# Fitting a minibinder to a secretion system sorting domain protein

How can a small protein cover exposed aromatic rings while also satisfying the acids, amides and backbone groups around them? Burying a ring is usually favorable, but a polar group stripped of water needs a new partner. This site on a secretion system C-terminal sorting domain-containing protein posed both problems, across a surface of helix, strand and loop.

Target sequence: MAGVDWYLQDLIINGEHYPPPRNSEIQNVQARFYAISNGDSADAFITFVCNEIYGLLIYDEFNPVFSFTYQENTFITCTLQVNEDYEGLYFNFFYAPFGSIYNYSITTDTNGYKVLLLTSPTGDKAIYGDNILSSEDFYSSQFAIHPNPAKNELFLTAKNTTQNLKIKIFNIEGKQLSSKSITLQDQKAIDVSQLLNGIYFLNIEDENGNTIIKKFMKE

Starting minibinder, 93 residues: MLLRMKLEVVYKDGDEIKTVEREYEFESDLRNVYSKVKSLLREFFRENPEFVNYEILEVTARLEYLDDGTWLPLRIFYYNKNSRYKFNVEDFL

The two are predicted to dock like this:
């Protein structure tokens, strides 16, 4: 589960299907699971519509289940009512008392793409793919970071012309450590000198709200 | 189920940092909790519209549920000025 960009394909609530909207505000509903490298922390979870849920979770050793031990939400208002309504349905899927059991399964479809199925404590389902088909691969390839590992600076480069970007850094627990807006013309240095050694995630958001995440190591 | 939301808003009024606290009790099921919390936040800011003039530093809404006589934690809704999004009071009016 960890290190995969999961894209919501369907949400099934009381047997009814609610595929995510796709519009000018929301291109994709995403989820990510982060593995904790220090061996002392629960895995982290982030998902988005207009807002985000950040959570800590614990996996069972023998069964394909996890439970949340912590969650927090942002609470802005979506611009589009359809997205506001969908966010309510989608976020409520994750609202159960802490310690409640979520079941997961990962399968490979006939095209070689992975499918994640989450089942809530109430039996509702969320179905994700690991690929929004080739369009996400195209957007991811437009940006590169180096060096990896980084010491004091991480350079973000782009294949295309000048873009206004929102750059965020998350730790392995999924906590946001920084946020800034930049104008990327060819290359931009990102100061990472104050980060502790470890694994981090660089979130790159373009002007259209498309999000790309790059993993890097700080040493 | 019976729920309780403890709201704390930390804000800047000129050079002074101030805090306001409120508590709301309400009934809801788990599938409507998110919508209800957002509705209560709208209620708060509509009753306190002067907040459009303040710099919001932090908002915390701690959600608890009553289980057999004991309040247990359910969720936290959280913002501070370093969050990835801007908190706009106007969006709640």
């Amino acid at each position: 589960m960890a290190g995969v960009d999961w894209y919501l394909q369907d949400l099934i609530i009381n047997g009814e299907h609610y595929p995510p909207p796709r519009n000018s505000e929301i291109q994709n509903v995403q989820a990510r699971f982060y593995a904790i490298s220090n061996g002392d922390s629960a895995d982290a979870f982030i998902t988005f519509v207009c807002n985000e849920i950040y959570g800590l979770l614990i996996y069972d050793e023998f069964n394909p289940v996890f439970s949340f031990t912590y969650q927090e939400n942002t609470f802005i208002t979506c611009t589009l009512q359809v997205n506001e309504d969908y966010e309510g349905l989608y976020f409520n899927f994750f609202y159960a008392p802490f310690g409640s059991i979520y079941n997961y399964s990962i399968t490979t479809d006939t095209n070689g793409y992975k499918v994640l199925l989450l089942t809530s404590p109430t039996g509702d389902k969320a179905i994700y793919g690991d690929n929004i088909l080739s369009s996400e691969d195209f957007y991811s390839s437009q940006f590169a970071i180096h060096p990896n590992p980084a010491k004091n600076e991480l350079f973000l480069t782009a294949k295309n012309t000048t873009q206004n970007l929102k750059i965020k850094i998350f730790n392995i627990e999924g906590k946001q450590l920084s946020s800034k807006s930049i104008t990327l013309q060819d290359q931009k240095a990102i100061d990472v000198s104050q980060l502790l050694n470890g694994i981090y995630f660089l979130n790159i958001e373009d002007e259209n709200g498309n999000t790309i995440i790059k993993k890097f190591m700080k040493e | 189920m019976l729920l309780r939301m403890k709201l704390e808003v930390v804000y800047k009024d000129g050079d002074e940092i101030k805090t306001v606290e409120r508590e709301y009790e309400f009934e809801s099921d788990l599938r409507n909790v998110y919508s209800k919390v957002k509705s209560l936040l709208r209620e708060f800011f509509r009753e306190n519209p002067e907040f459009v003039n303040y710099e919001i530093l932090e908002v915390t809404a701690r959600l608890e549920y009553l289980d057999d006589g004991t309040w247990l934690p359910l969720r936290i809704f959280y913002y501070n000025k370093n969050s990835r999004y801007k908190f706009n009071v106007e969006d709640f009016l």

All structures here, and all gains, losses and ties, were computed rather than measured. Each mutant was compared with the parent, meaning the best design up to that point. Substitutions were always in the binder.

## 1. Aspartate in place of Asn32

Aspartate in place of Asn32 was predicted to be tolerated, and the parent was retained. Amide and acid alike only grazed the target's Asn92, so this loop position probably contributed little. Elsewhere, binder Tyr85 gained a hydrogen bond to target Glu52, while binder Ile76 lost its backbone bond to target Gln71.

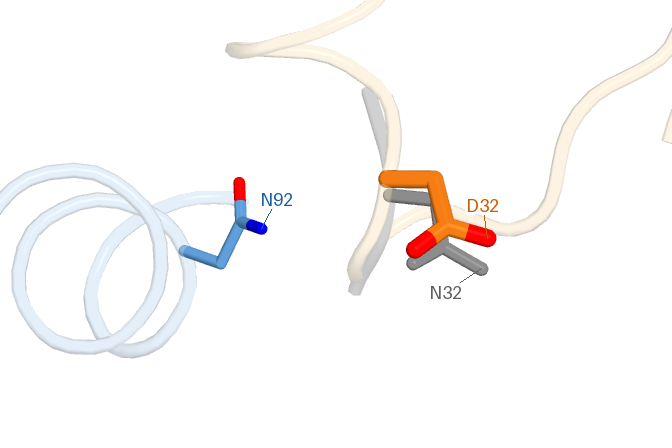
Aspartate (orange) in place of Asn32 (gray), with the target's Asn92 in blue. Dashes in these pictures mark polar contacts in a single prediction; the description keeps to bonds found in a majority of the models.

## 2. Asparagine in place of Asp91

The calculation was indifferent to asparagine in place of Asp91, so the parent stood. The neutral loop residue rested against the target's Thr77, which aspartate had only brushed, but the closer fit brought no evident benefit.

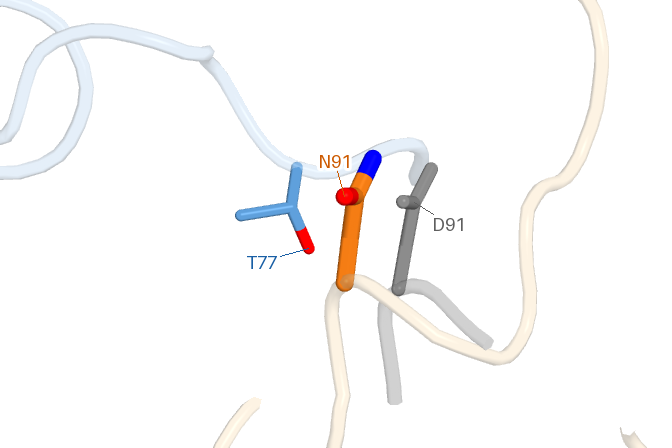
Asparagine in place of Asp91, beside target Thr77.

## 3. Valine in place of Tyr34

Valine in place of Tyr34 was predicted to weaken binding and was dropped. From the first helix, tyrosine had lain against the target's Glu87, Gly88, Phe91 and Tyr95 and hydrogen-bonded to its Asn51 and Glu87. The mutant could not be placed reliably on the target, leaving its contacts unknown, though a short side chain without a hydroxyl seemed unlikely to do the same work.

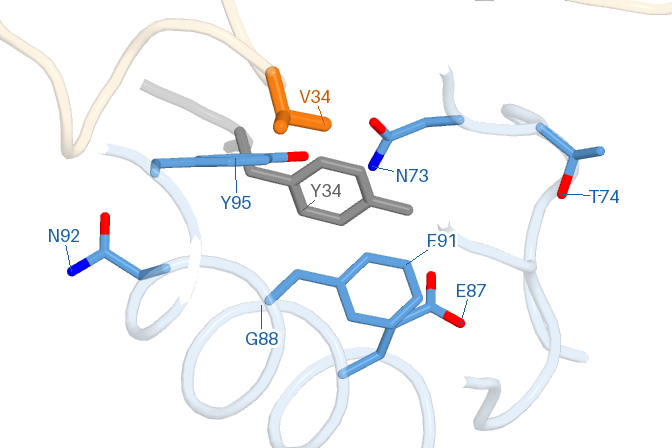
Valine in place of Tyr34, with target residues including Glu87, Phe91 and Tyr95.

## 4. Tryptophan in place of Phe87

Tryptophan in place of Phe87 was predicted to be neutral and was not kept. Either ring at this loop position met the target's Phe75. Binder Arg42 gained a hydrogen bond to target Thr77, but the binder's Val59, Tyr65 and Ile76 lost nonpolar contacts, perhaps offsetting any gain.

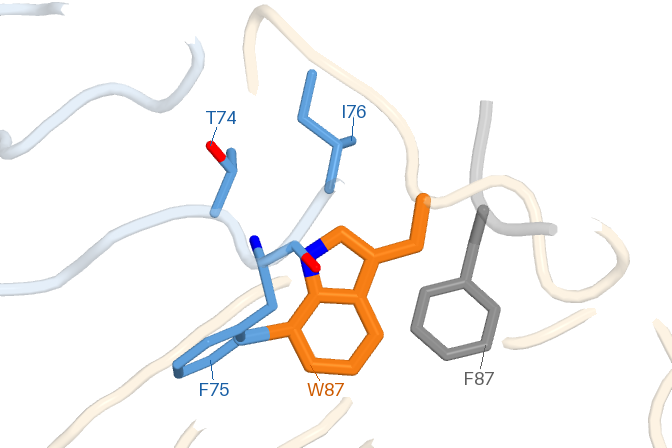
Tryptophan in place of Phe87, near target Thr74, Phe75 and Ile76.

## 5. Threonine in place of Ser35

Threonine in place of Ser35 was favored by the calculation, and this mutant became the parent. Serine, in the first helix, had made no lasting contact, whereas threonine, a methyl group larger, lightly touched the target's Gly88 and Asn92. Binder Ile76 meanwhile lost its backbone bond to target Gln71. These contacts did not clearly explain the gain.

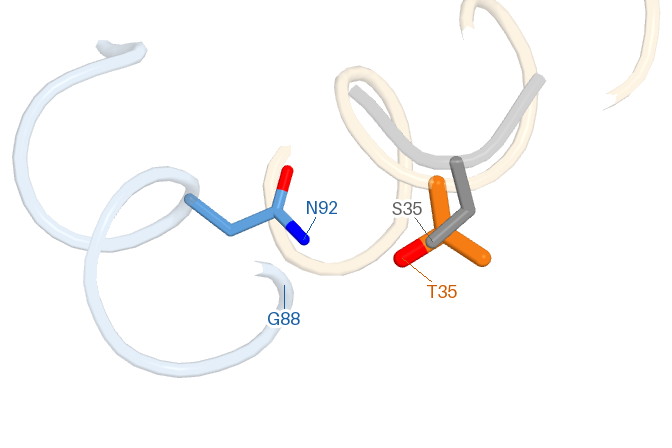
Threonine in place of Ser35, with target Gly88 and Asn92.

## 6. Lysine in place of Arg31

Lysine in place of Arg31 was predicted to be damaging, and arginine stayed. The loop kept its backbone hydrogen bond to the target's Asn92 but lost the salt bridge to target Asp124. Positive charge alone was apparently insufficient, perhaps because lysine lacks arginine's reach and broad guanidinium group. New contacts between binder Tyr85 and target Glu52 did not compensate.

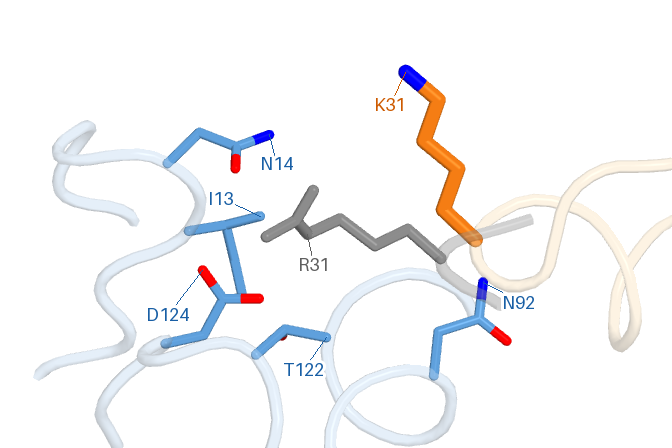
Lysine in place of Arg31, with target residues including Asn14, Asn92 and Asp124.

## 7. Leucine in place of Ile76

With leucine in place of Ile76, predicted binding was about the same, and the parent carried on. Both isomers, in the fourth strand, touched the target's Tyr70 and paired with the backbone of its Asn73, a bond that uses no side-chain atoms. Leucine also reached target Glu72, to no clear advantage.

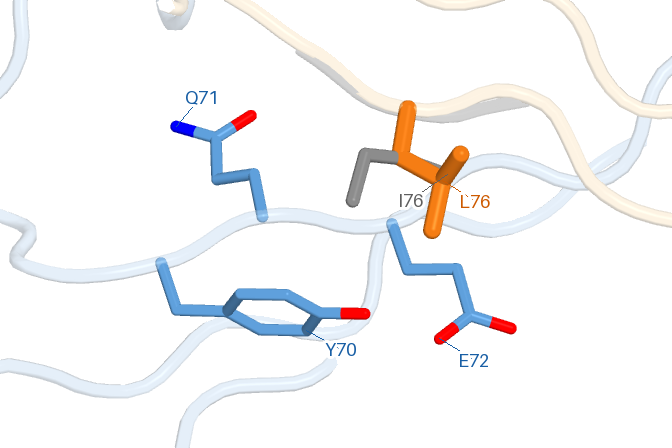
Leucine in place of Ile76, alongside target Tyr70, Gln71 and Glu72.

## 8. Asparagine in place of Tyr78

The calculation disfavored asparagine in place of Tyr78, and it was set aside. Tyrosine had leaned on the target's Glu72 and bonded backbone to backbone with its Asn73, while asparagine merely skimmed target Asn73 and Phe75. Asparagine is a poorer strand former and may have loosened the fourth strand's pairing with the target.

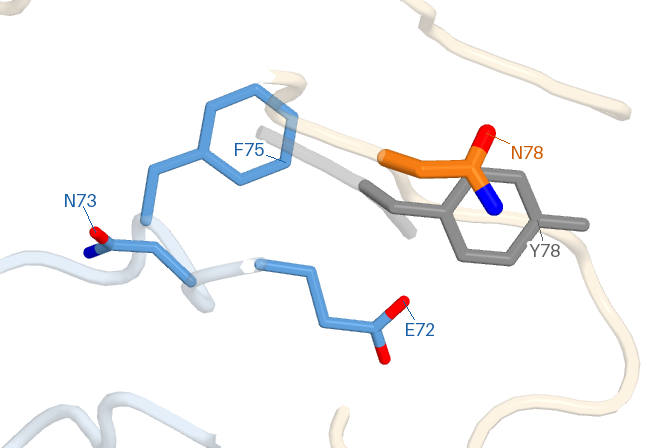
Asparagine in place of Tyr78, with target Glu72, Asn73 and Phe75.

## 9. Isoleucine in place of Val59

Isoleucine in place of Val59 was predicted to strengthen binding and joined Thr35 in the parent. Both residues contacted the target's Phe75 from the third strand, but isoleucine's extra carbon plausibly filled the space better while preserving the branching that suits a strand. Binder Ile76 also regained its backbone bond to target Gln71, and binder Arg31 and Tyr85 picked up contacts with target Ile13 and Asn51, respectively.

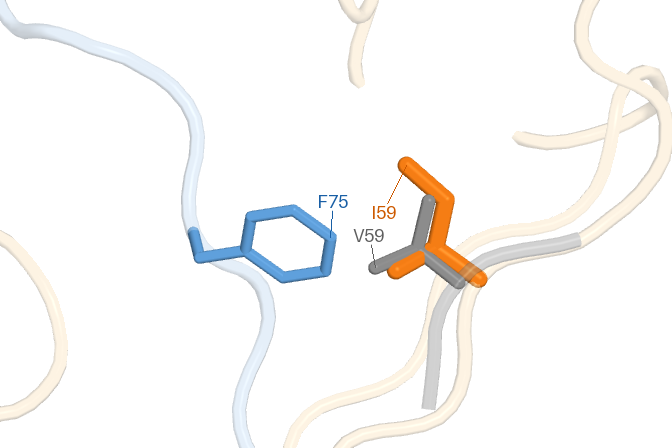
Isoleucine in place of Val59, next to target Phe75.

## 10. Arginine in place of Tyr85

Arginine in place of Tyr85 was predicted to weaken binding, so it went no further. The loop tyrosine had covered the target's Asn51, Glu52, Thr74 and Ile76 and hydrogen-bonded to that glutamate. Arginine formed a salt bridge with target Glu52, bonded to the backbone of target Cys50 and still touched target Ile76. The ring's broad coverage seemed worth more than the new charge pair.

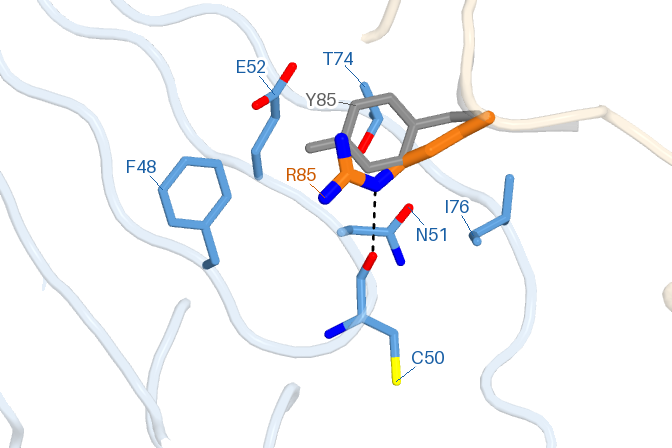
Arginine in place of Tyr85, with target residues including Cys50, Glu52 and Ile76.

## 11. Glycine in place of Arg75

Glycine in place of Arg75 was predicted to be highly advantageous and was carried forward with Thr35 and Ile59. From the fourth strand, arginine had lain across the target's Gln71, Tyr95 and Phe98, hydrogen-bonding to that glutamine and to the target backbone at Phe94 and Ala96. Glycine made only glancing contact with target Gln71 and Phe98.

Other binder residues gained partners: Val33 made a backbone hydrogen bond to target Asn92, Tyr34 reached target Asn73, and Leu63 met target Tyr95. Binder Arg31 and Phe77 lost touch with target Ile13 and Tyr95, respectively. For all its contacts, the arginine may have crowded the interface or been costly to strip of water.

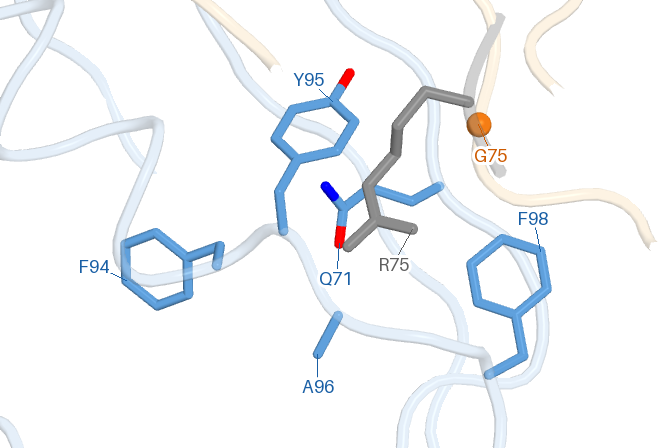
Glycine in place of Arg75, with target residues including Gln71, Tyr95 and Phe98.

## 12. Leucine in place of Tyr34

Leucine in place of Tyr34 was strongly disfavored by the calculation, leaving the parent unchanged. It still touched the target's Glu87 and Phe91, but gave up tyrosine's hydrogen bonding and its contacts with target Asn73, Gly88, Asn92 and Tyr95. The binder's Val33, Arg42 and Leu63 lost interactions too. Hydrophobicity alone appeared a poor substitute for a long, flat ring with a polar tip.

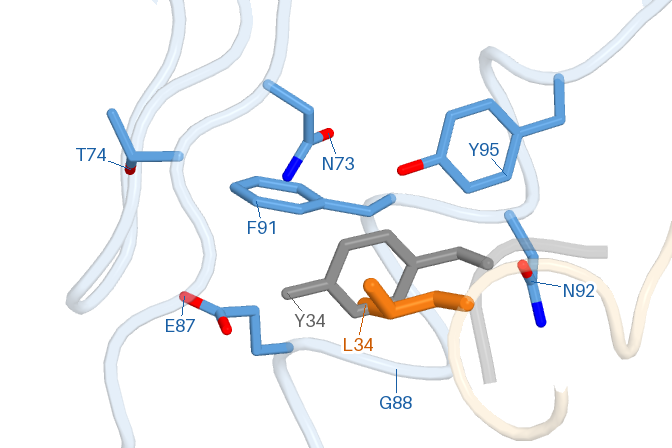
Leucine in place of Tyr34, with target residues including Asn73, Glu87 and Phe91.

## 13. Arginine in place of Tyr34

Arginine in place of Tyr34 was predicted to weaken binding greatly and was discarded. It made a salt bridge with the target's Glu87 and touched its Phe91, but covered much less of the site, and binder Arg31, Val33 and Lys38 also lost contacts. Together with valine and leucine, this suggested a need for tyrosine's particular shape and chemistry, although no mutant separated ring from hydroxyl.

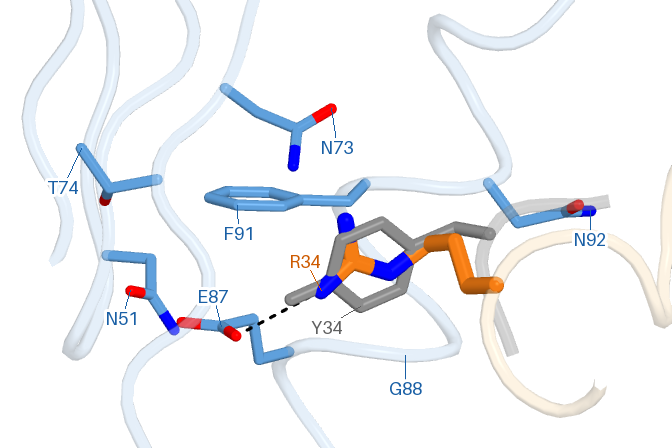
Arginine in place of Tyr34, with target residues including Asn51, Glu87 and Phe91.

## 14. Lysine in place of Phe77

Lysine in place of Phe77 was predicted to be severely damaging, and phenylalanine remained. The ring had sat against the target's Asn73 and Phe75, whereas lysine only brushed its Gln71 and Glu72. Losses spread from the fourth strand to binder Arg31, Tyr34 and Lys38, suggesting that exchanging this ring for a flexible, charged chain unsettled the wider interface.

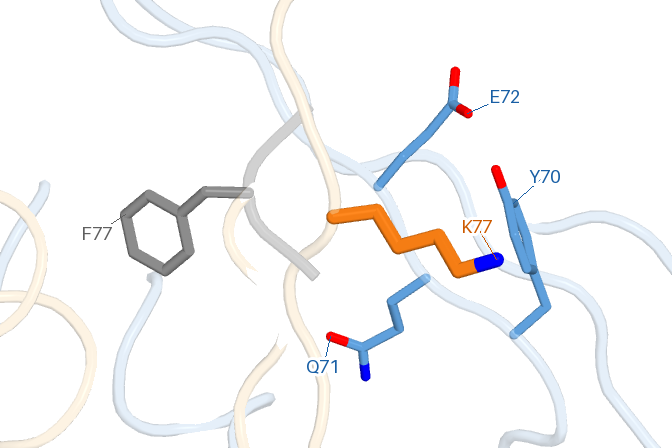
Lysine in place of Phe77, with the old binder laid onto the new pose beside target Tyr70, Gln71 and Glu72.

## 15. Tryptophan in place of Tyr79

Tryptophan in place of Tyr79 was predicted to be tolerated but did not displace the parent. Both rings reached the target's Phe75 from the fourth strand, so the extra aromatic surface apparently added little.

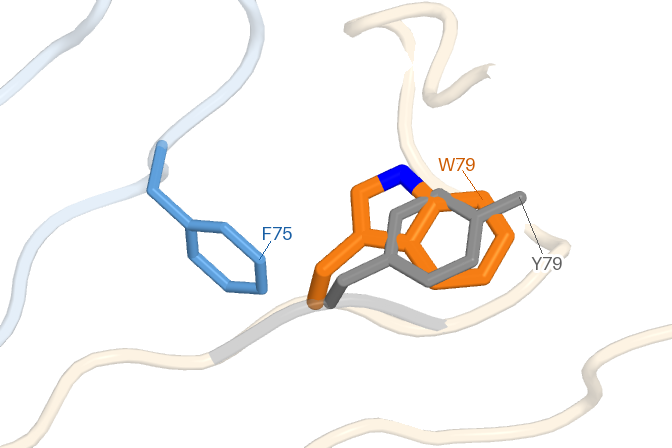
Tryptophan in place of Tyr79, beside target Phe75.

## What this target wants from a binder

The best design carried Thr35, Ile59 and Gly75. It was strongly favored over the start, and its interface was modelled with confidence.

Final sequence: MLLRMKLEVVYKDGDEIKTVEREYEFESDLRNVYTKVKSLLREFFRENPEFVNYEILEITARLEYLDDGTWLPLGIFYYNKNSRYKFNVEDFL

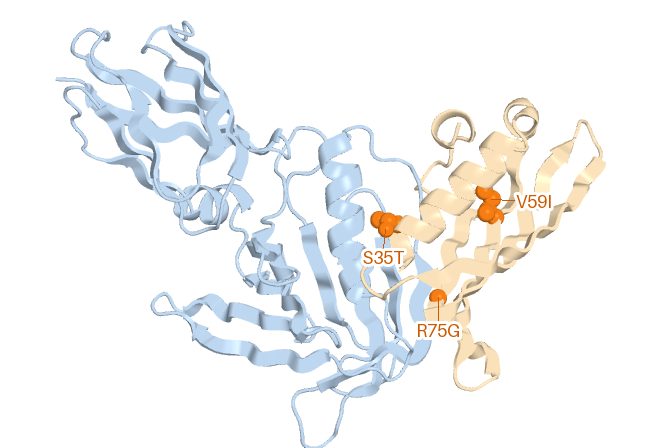
The final complex, with the target pale blue, the binder pale orange and side chains that differ from the start as orange spheres.

The predictions favored a nonpolar enclosure for the target's Phe75, built from the binder's Leu41, Ile59, Phe77, Tyr79, Phe87 and Phe92. Isoleucine outdid valine at binder position 59, while larger rings at 79 and 87 offered no gain. Alongside, the binder's Ile76 and Tyr78 paired with the target's strand backbone.

The preferred binder also kept tyrosines at 34 and 85, each combining broad contact with a hydrogen bond to a target glutamate. Its Arg31 faced target Asp124, its Lys38 and Arg42 met the acidic target helix, and its Thr35 hydrogen-bonded to target Asn92 in the final model.

The calculations argued against trading the binder's rings at 34, 77 or 85 for positive charges, and against aliphatic residues at 34, lysine at 31 or asparagine at 78. At position 75, facing the target's Tyr95 and Phe98, they much preferred glycine to a well-connected arginine.